Nanobody mutations at the surface of a C_GCAxxG_C_C family protein

A phenylalanine set in a helix, with two alanines and a proline nearby, distinguishes this site on the target, a C_GCAxxG_C_C family protein from Eubacteriales. The binder is a nanobody (VHH).

Target sequence: MTKEEILDLVGSTAREAQIRDDVCSRSLLIGLNEYFGFIPDEMIRASFSLCGGAGASSGSCGCYTCGLLAIGLRYNAPLEDELDDPDLQSIGQQKFMEYRDRFIKEMGSTLCPELQKQVFGRSYIFTDPEDAAVYFTIKDHNVKCAQIVEKAARLTAEMLLEDEE

Starting binder sequence: QVQLVETGGGSVQAGDSLTLSCAASERISDFALLGWYRQVPGKEREPVAALVVEEDITNYADSVEGRFTISRDNAKNTMYLRMSSLKPEDTAVYYCAASRTILAPLRFLYWGQGTQVTVSS

Numbering is sequential along each chain and follows no antibody convention. All structures are predicted, and each reported effect comes from a computed assessment of the interface rather than a measurement. Each step modifies the baseline, meaning the best design so far.

Step 1. The predicted binding verdict for N59G, in the binder's CDR2, is unfavorable. Asn59 rests against target Val134 and hydrogen-bonds to Thr137, whereas the glycine variant cannot be placed reliably on the target. Removing the side chain probably forfeits both interactions and may also loosen the backbone. Asn59 is kept.

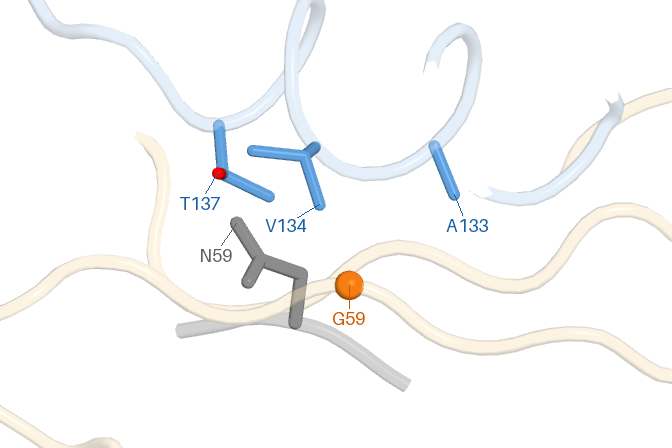
N59G is shown with the old side chain in gray, the new residue in orange, and target Ala133, Val134 and Thr137 in blue. The close-ups each come from a single predicted structure, whose polar contacts are dashed; a bond that most other predictions lack is treated as absent in the text.

Step 2. V52K, also in CDR2, is likely a setback. Val52 makes a nonpolar contact with target Ala133, and with lysine no dependable arrangement of the complex emerges. A long, charged side chain plausibly suits this spot poorly, since an alanine methyl group cannot compensate for burying a charge. The baseline stands.

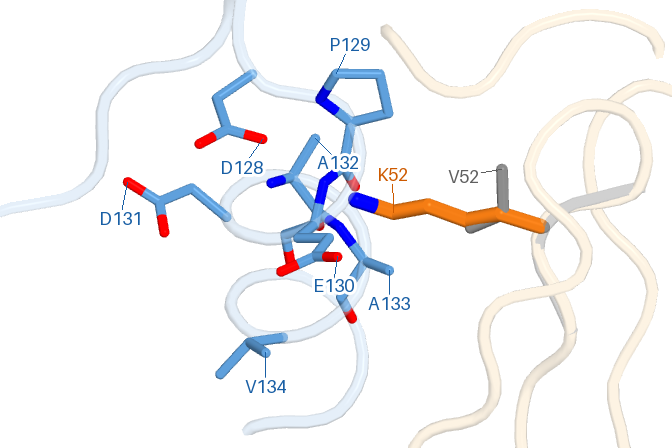
V52K is laid onto the earlier design's pose, beside target residues Asp128 through Val134.

Step 3. Consider I57L in CDR2, which is predicted to hurt binding. Ile57 lies against target Glu130, while the leucine variant's placement is uncertain. The two side chains match in size and are similarly hydrophobic, so the position of the branch may be what matters. Ile57 stays.

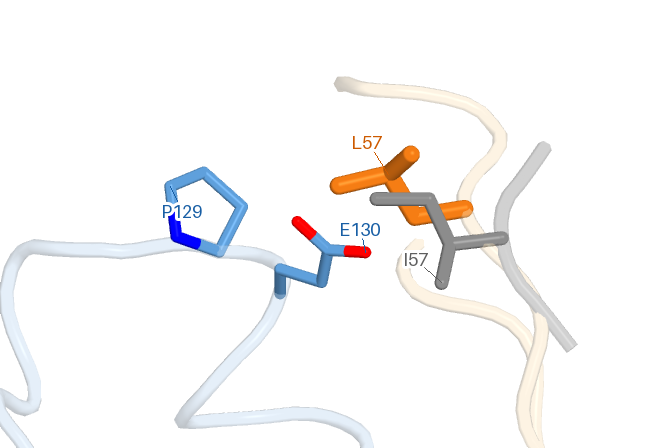
I57L is shown beside target Pro129 and Glu130.

Step 4. For V52L with the CDR3 mutation I102P, the computed verdict is weaker binding. In the baseline, Val52 meets target Ala133, and Ile102 meets Pro129 and Ala132. The variant has no trustworthy bound model. Leucine could crowd the helix, or proline could distort CDR3, but their effects cannot be separated. Neither is retained.

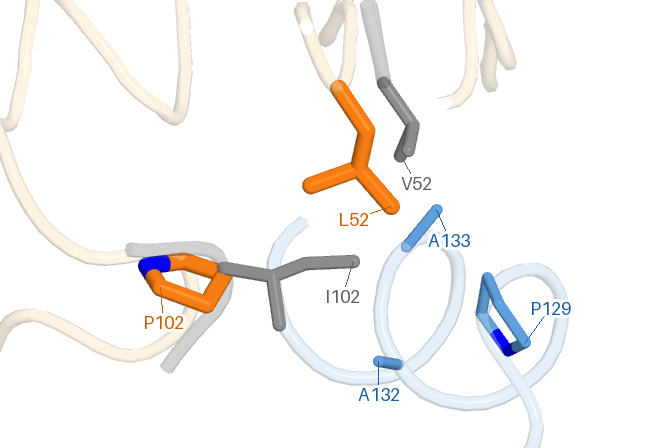
V52L and I102P are shown with target Pro129, Ala132 and Ala133.

Step 5. The combination of I57V, I102T and R107G is likely a wash. Val57 contacts target Pro129 as well as Glu130. Thr102 only grazes Phe126, Ala132 and Phe136, where isoleucine sat against Pro129 and Ala132. Gly107 removes a positive charge near target Arg20 but makes no lasting contact. Relief of repulsion may offset the lost packing, and the baseline is unchanged.

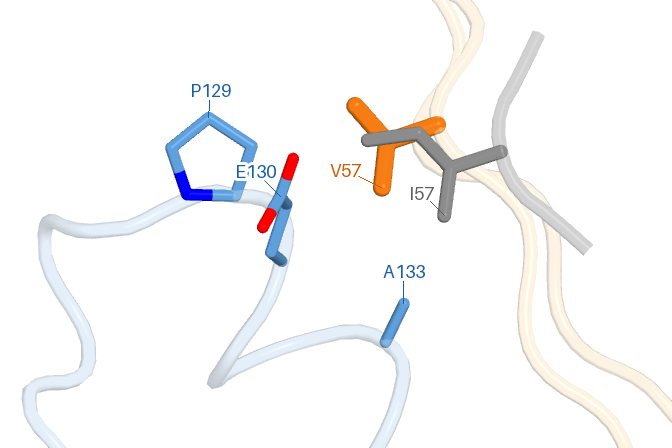
I57V is shown with target Pro129, Glu130 and Ala133.

Step 6. Consider L103Q in CDR3, which is predicted to help binding greatly. Leu103 leans on target Phe126, whereas glutamine only brushes Ala56, Phe126 and Thr127. New contacts appear further along the loop, where binder Ala104 reaches target Cys51 and binder Pro105 reaches Val23 and Phe48. The benefit may therefore be indirect, with a polar residue that tolerates solvent letting its neighbors settle against the target. This variant becomes the baseline.

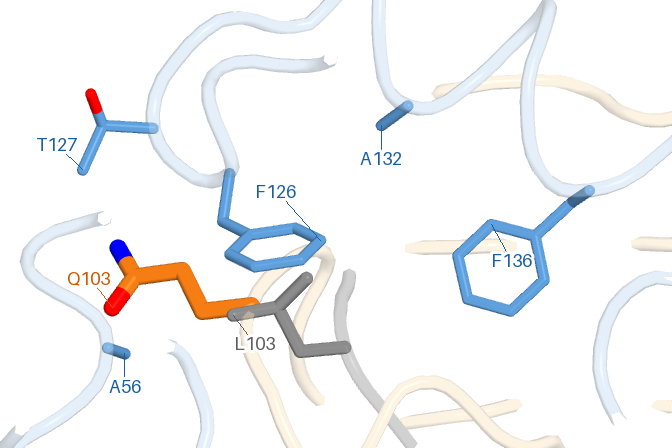
L103Q is shown with target Ala56, Phe126, Thr127, Ala132 and Phe136.

Step 7. For I102R, L106G and R107V together, the modelled verdict is improved binding. Arg102 preserves the packing against target Pro129 and Ala132 and adds hydrogen bonds to the backbone of Phe126 and Thr127. Gly106 gives up leucine's contacts with target Phe126, Tyr135 and Phe136, but its backbone bonds to His141 as well as Asp22. Val107 touches target Asp21, as arginine did, and also Asn142.

Elsewhere, binder Pro105 moves from target Val23 and Phe48 to Gly52 and Phe126, binder Ala104 leaves Cys51, and framework Glu46 gains packing against target Lys139. The gain may reflect a rearranged CDR3 and cannot be assigned to one mutation. All three are carried forward.

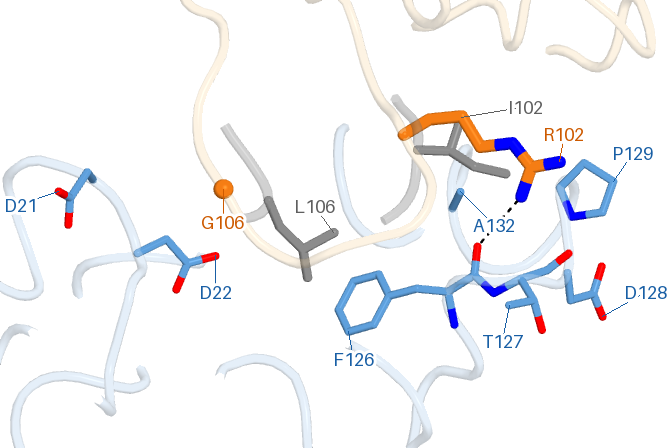
I102R and L106G are shown with target residues including Asp22, Phe126, Thr127, Pro129 and Ala132.

Step 8. A50S in CDR2 is likely a major setback. Ala50 lightly touches target Ala133 and Thr137. Serine hydrogen-bonds to the Ala133 backbone, and binder Asn59 gains packing against Thr137, but binder Arg102 loses its bonds to the backbone of Phe126 and Thr127. The added hydroxyl may be costly to strip of water, or may disturb the fit further away. Ala50 is kept.

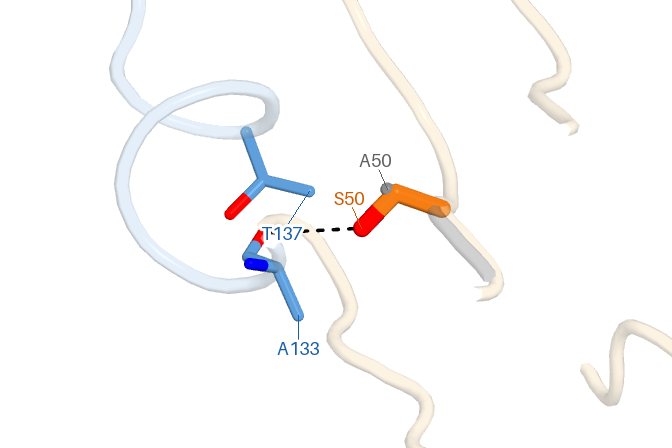
A50S is shown beside target Ala133 and Thr137.

Step 9. Consider I57V with R102K, a pair expected to hurt binding. Val57 keeps isoleucine's contacts with target Pro129 and Glu130. Lys102 retains arginine's charge but none of its hydrogen bonds or packing, and binder Pro105 loses contact with target Tyr135. The visible changes lie in CDR3, although neither mutation is tested alone. Both are discarded.

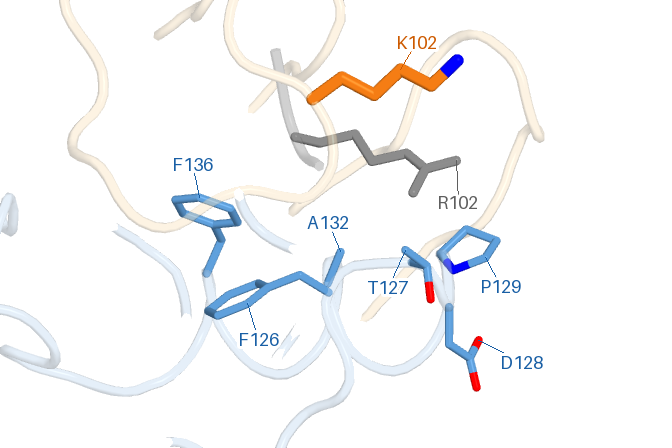
R102K is shown with target residues including Phe126, Thr127, Pro129 and Ala132.

Step 10. For S99A with R102S, both in CDR3, the predicted verdict is stronger binding. Position 99 has no persistent target contact before or after. Ser102 trades arginine's hydrogen bonds and packing for glancing contact with target Phe126, Ala132 and Phe136. Binder Val107 gains packing against Phe136, while Pro105 leaves target Tyr135. Binder Gly106 loses its earlier bonds to Asp22 and His141, although the resulting design has a backbone-to-backbone bond with Asp22. These changes, mostly losses, do not readily explain the gain. Both mutations join the baseline.

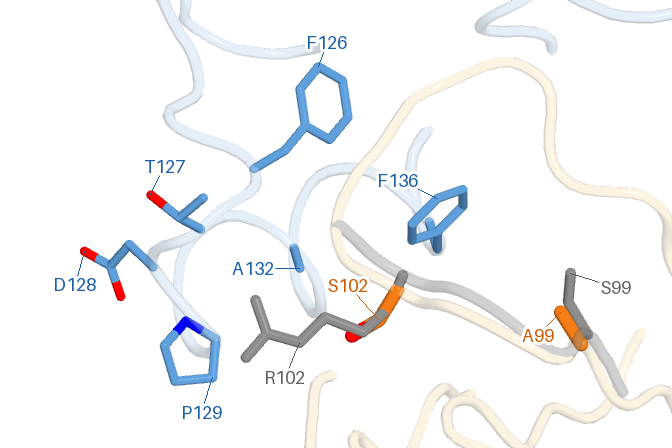
R102S and S99A are shown with target residues including Phe126, Ala132 and Phe136.

Step 11. T58K, S102G and Q103E together are likely a large setback. All three original residues touch the target only lightly: Thr58 at Ala133, Ser102 at Phe126, Ala132 and Phe136, and Gln103 at Ala56, Phe126 and Thr127. The variant cannot be positioned with confidence. The new charges or a more flexible CDR3 could be responsible, and the baseline is retained.

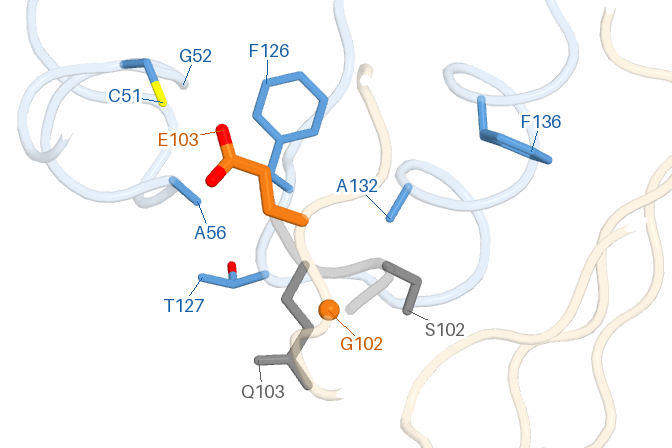
Q103E and S102G are shown with target residues including Ala56, Phe126, Thr127 and Phe136.

Step 12. Consider S102P, A104F and G106L, which together are predicted to hurt binding severely. In the baseline, Ser102 and Ala104 skim the target around Phe126 and Phe136, and Gly106 bonds to the Asp22 backbone. No reliable complex is obtained for the variant. A rigid proline and two bulky side chains may be incompatible with the loop's bound shape. None is adopted.

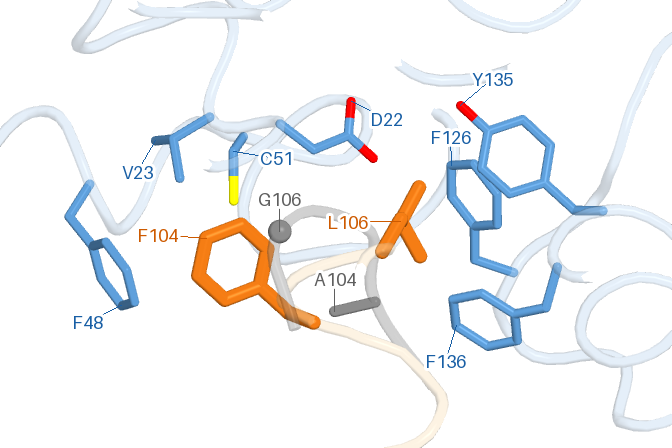
G106L and A104F are shown with target residues including Asp22, Cys51, Phe126 and Phe136.

Step 13. For the CDR1 mutation L33Y with S102A, the computed verdict is much weaker binding. Tyr33 rests on target Phe136 as leucine did, and Ala102 loses serine's faint contact with Phe126. Binder Val52 parts from target Pro129, and framework Glu44 comes near the like-charged target Asp140. The larger ring may nudge the binder out of place, but the lost serine hydroxyl could also contribute. The baseline stands.

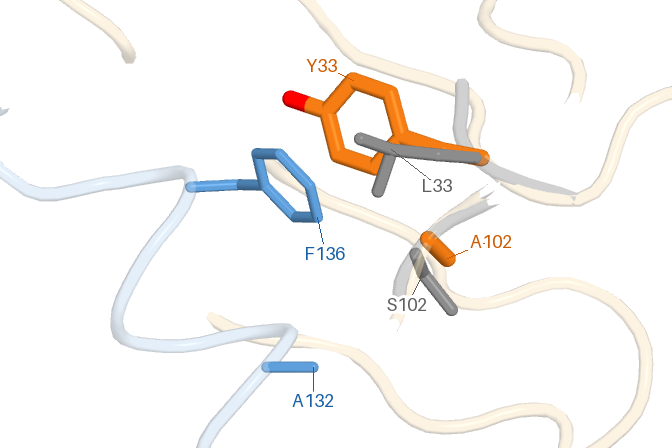
S102A and L33Y are shown beside target Ala132 and Phe136.

Step 14. L33R is likely a severe setback. Arginine maintains leucine's packing against target Phe136 and adds a hydrogen bond to its backbone, but the binder shifts. Binder Val52 moves from Pro129 to Thr137, Glu55 meets target Ala133, and Asn59 bonds to the Thr137 backbone. In the framework, Glu46 loses its salt bridge to target Lys139, and Pro47 leaves Thr137. The new contacts apparently do not repay those displaced, and Leu33 stays.

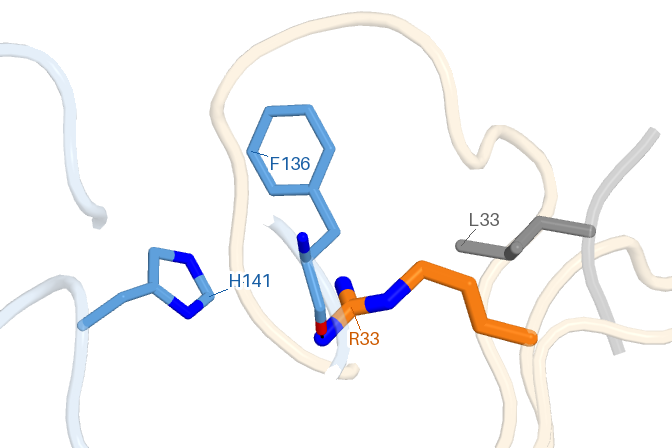
L33R is shown beside target Phe136 and His141.

Step 15. Consider A50G with P105S, which is expected to hurt binding greatly. Ala50 sits at the edge of contact with target Ala133, Phe136 and Thr137, while Pro105 nestles against Cys51, Gly52 and Phe126. The variant yields no credible placement. Both mutations remove nonpolar surface and free the backbone, so either could contribute. Neither is kept.

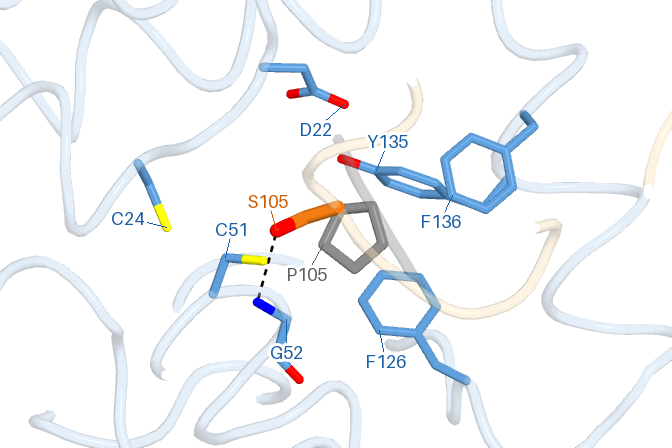
P105S is shown with target residues including Cys51, Gly52 and Phe126.

The best design is that of step 10, which is predicted to bind far better than the start and has a confidently modelled interface. Relative to the starting binder, it carries S99A, I102S, L103Q, L106G and R107V.

Final binder sequence: QVQLVETGGGSVQAGDSLTLSCAASERISDFALLGWYRQVPGKEREPVAALVVEEDITNYADSVEGRFTISRDNAKNTMYLRMSSLKPEDTAVYYCAAARTSQAPGVFLYWGQGTQVTVSS

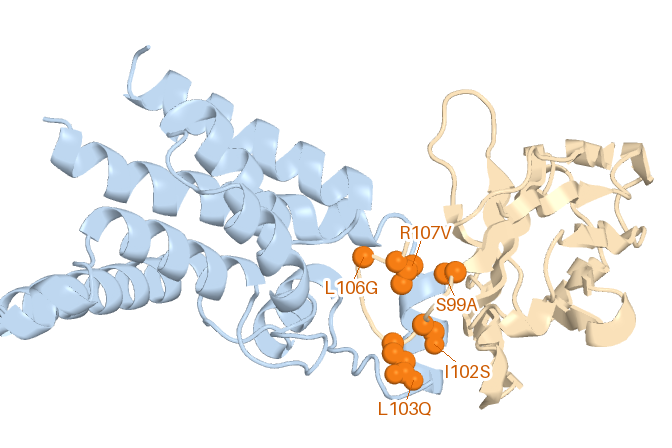
The final complex is shown with the target in pale blue, the binder in pale orange, and side chains that differ from the start as orange spheres.

Against this target, the predictions favor compact nonpolar side chains along the helix: binder Leu33 and Val107 on Phe136, Val52 on Pro129 and Ala133, and Ile57 on Pro129 and Glu130. Polar anchors come from binder Asn59, bonded to Thr137, and framework Glu46, paired with Lys139, while binder Pro47 and Glu55 add packing. In CDR3, the clearest preference is for glutamine over leucine at 103. The favored loop also sets Pro105 against target Cys51, Gly52 and Phe126, bonds Gly106 to Asp22, and has serine at 102, although these positions are varied only in combination.

The predictions disfavor arginine at binder position 33, serine at 50, lysine at 52, leucine at 57 and glycine at 59. Combinations that put proline at 102 or remove it from 105 also fare poorly. Even an added hydrogen bond, as at 33 or 50, is disfavored when it comes with a disturbed fit elsewhere.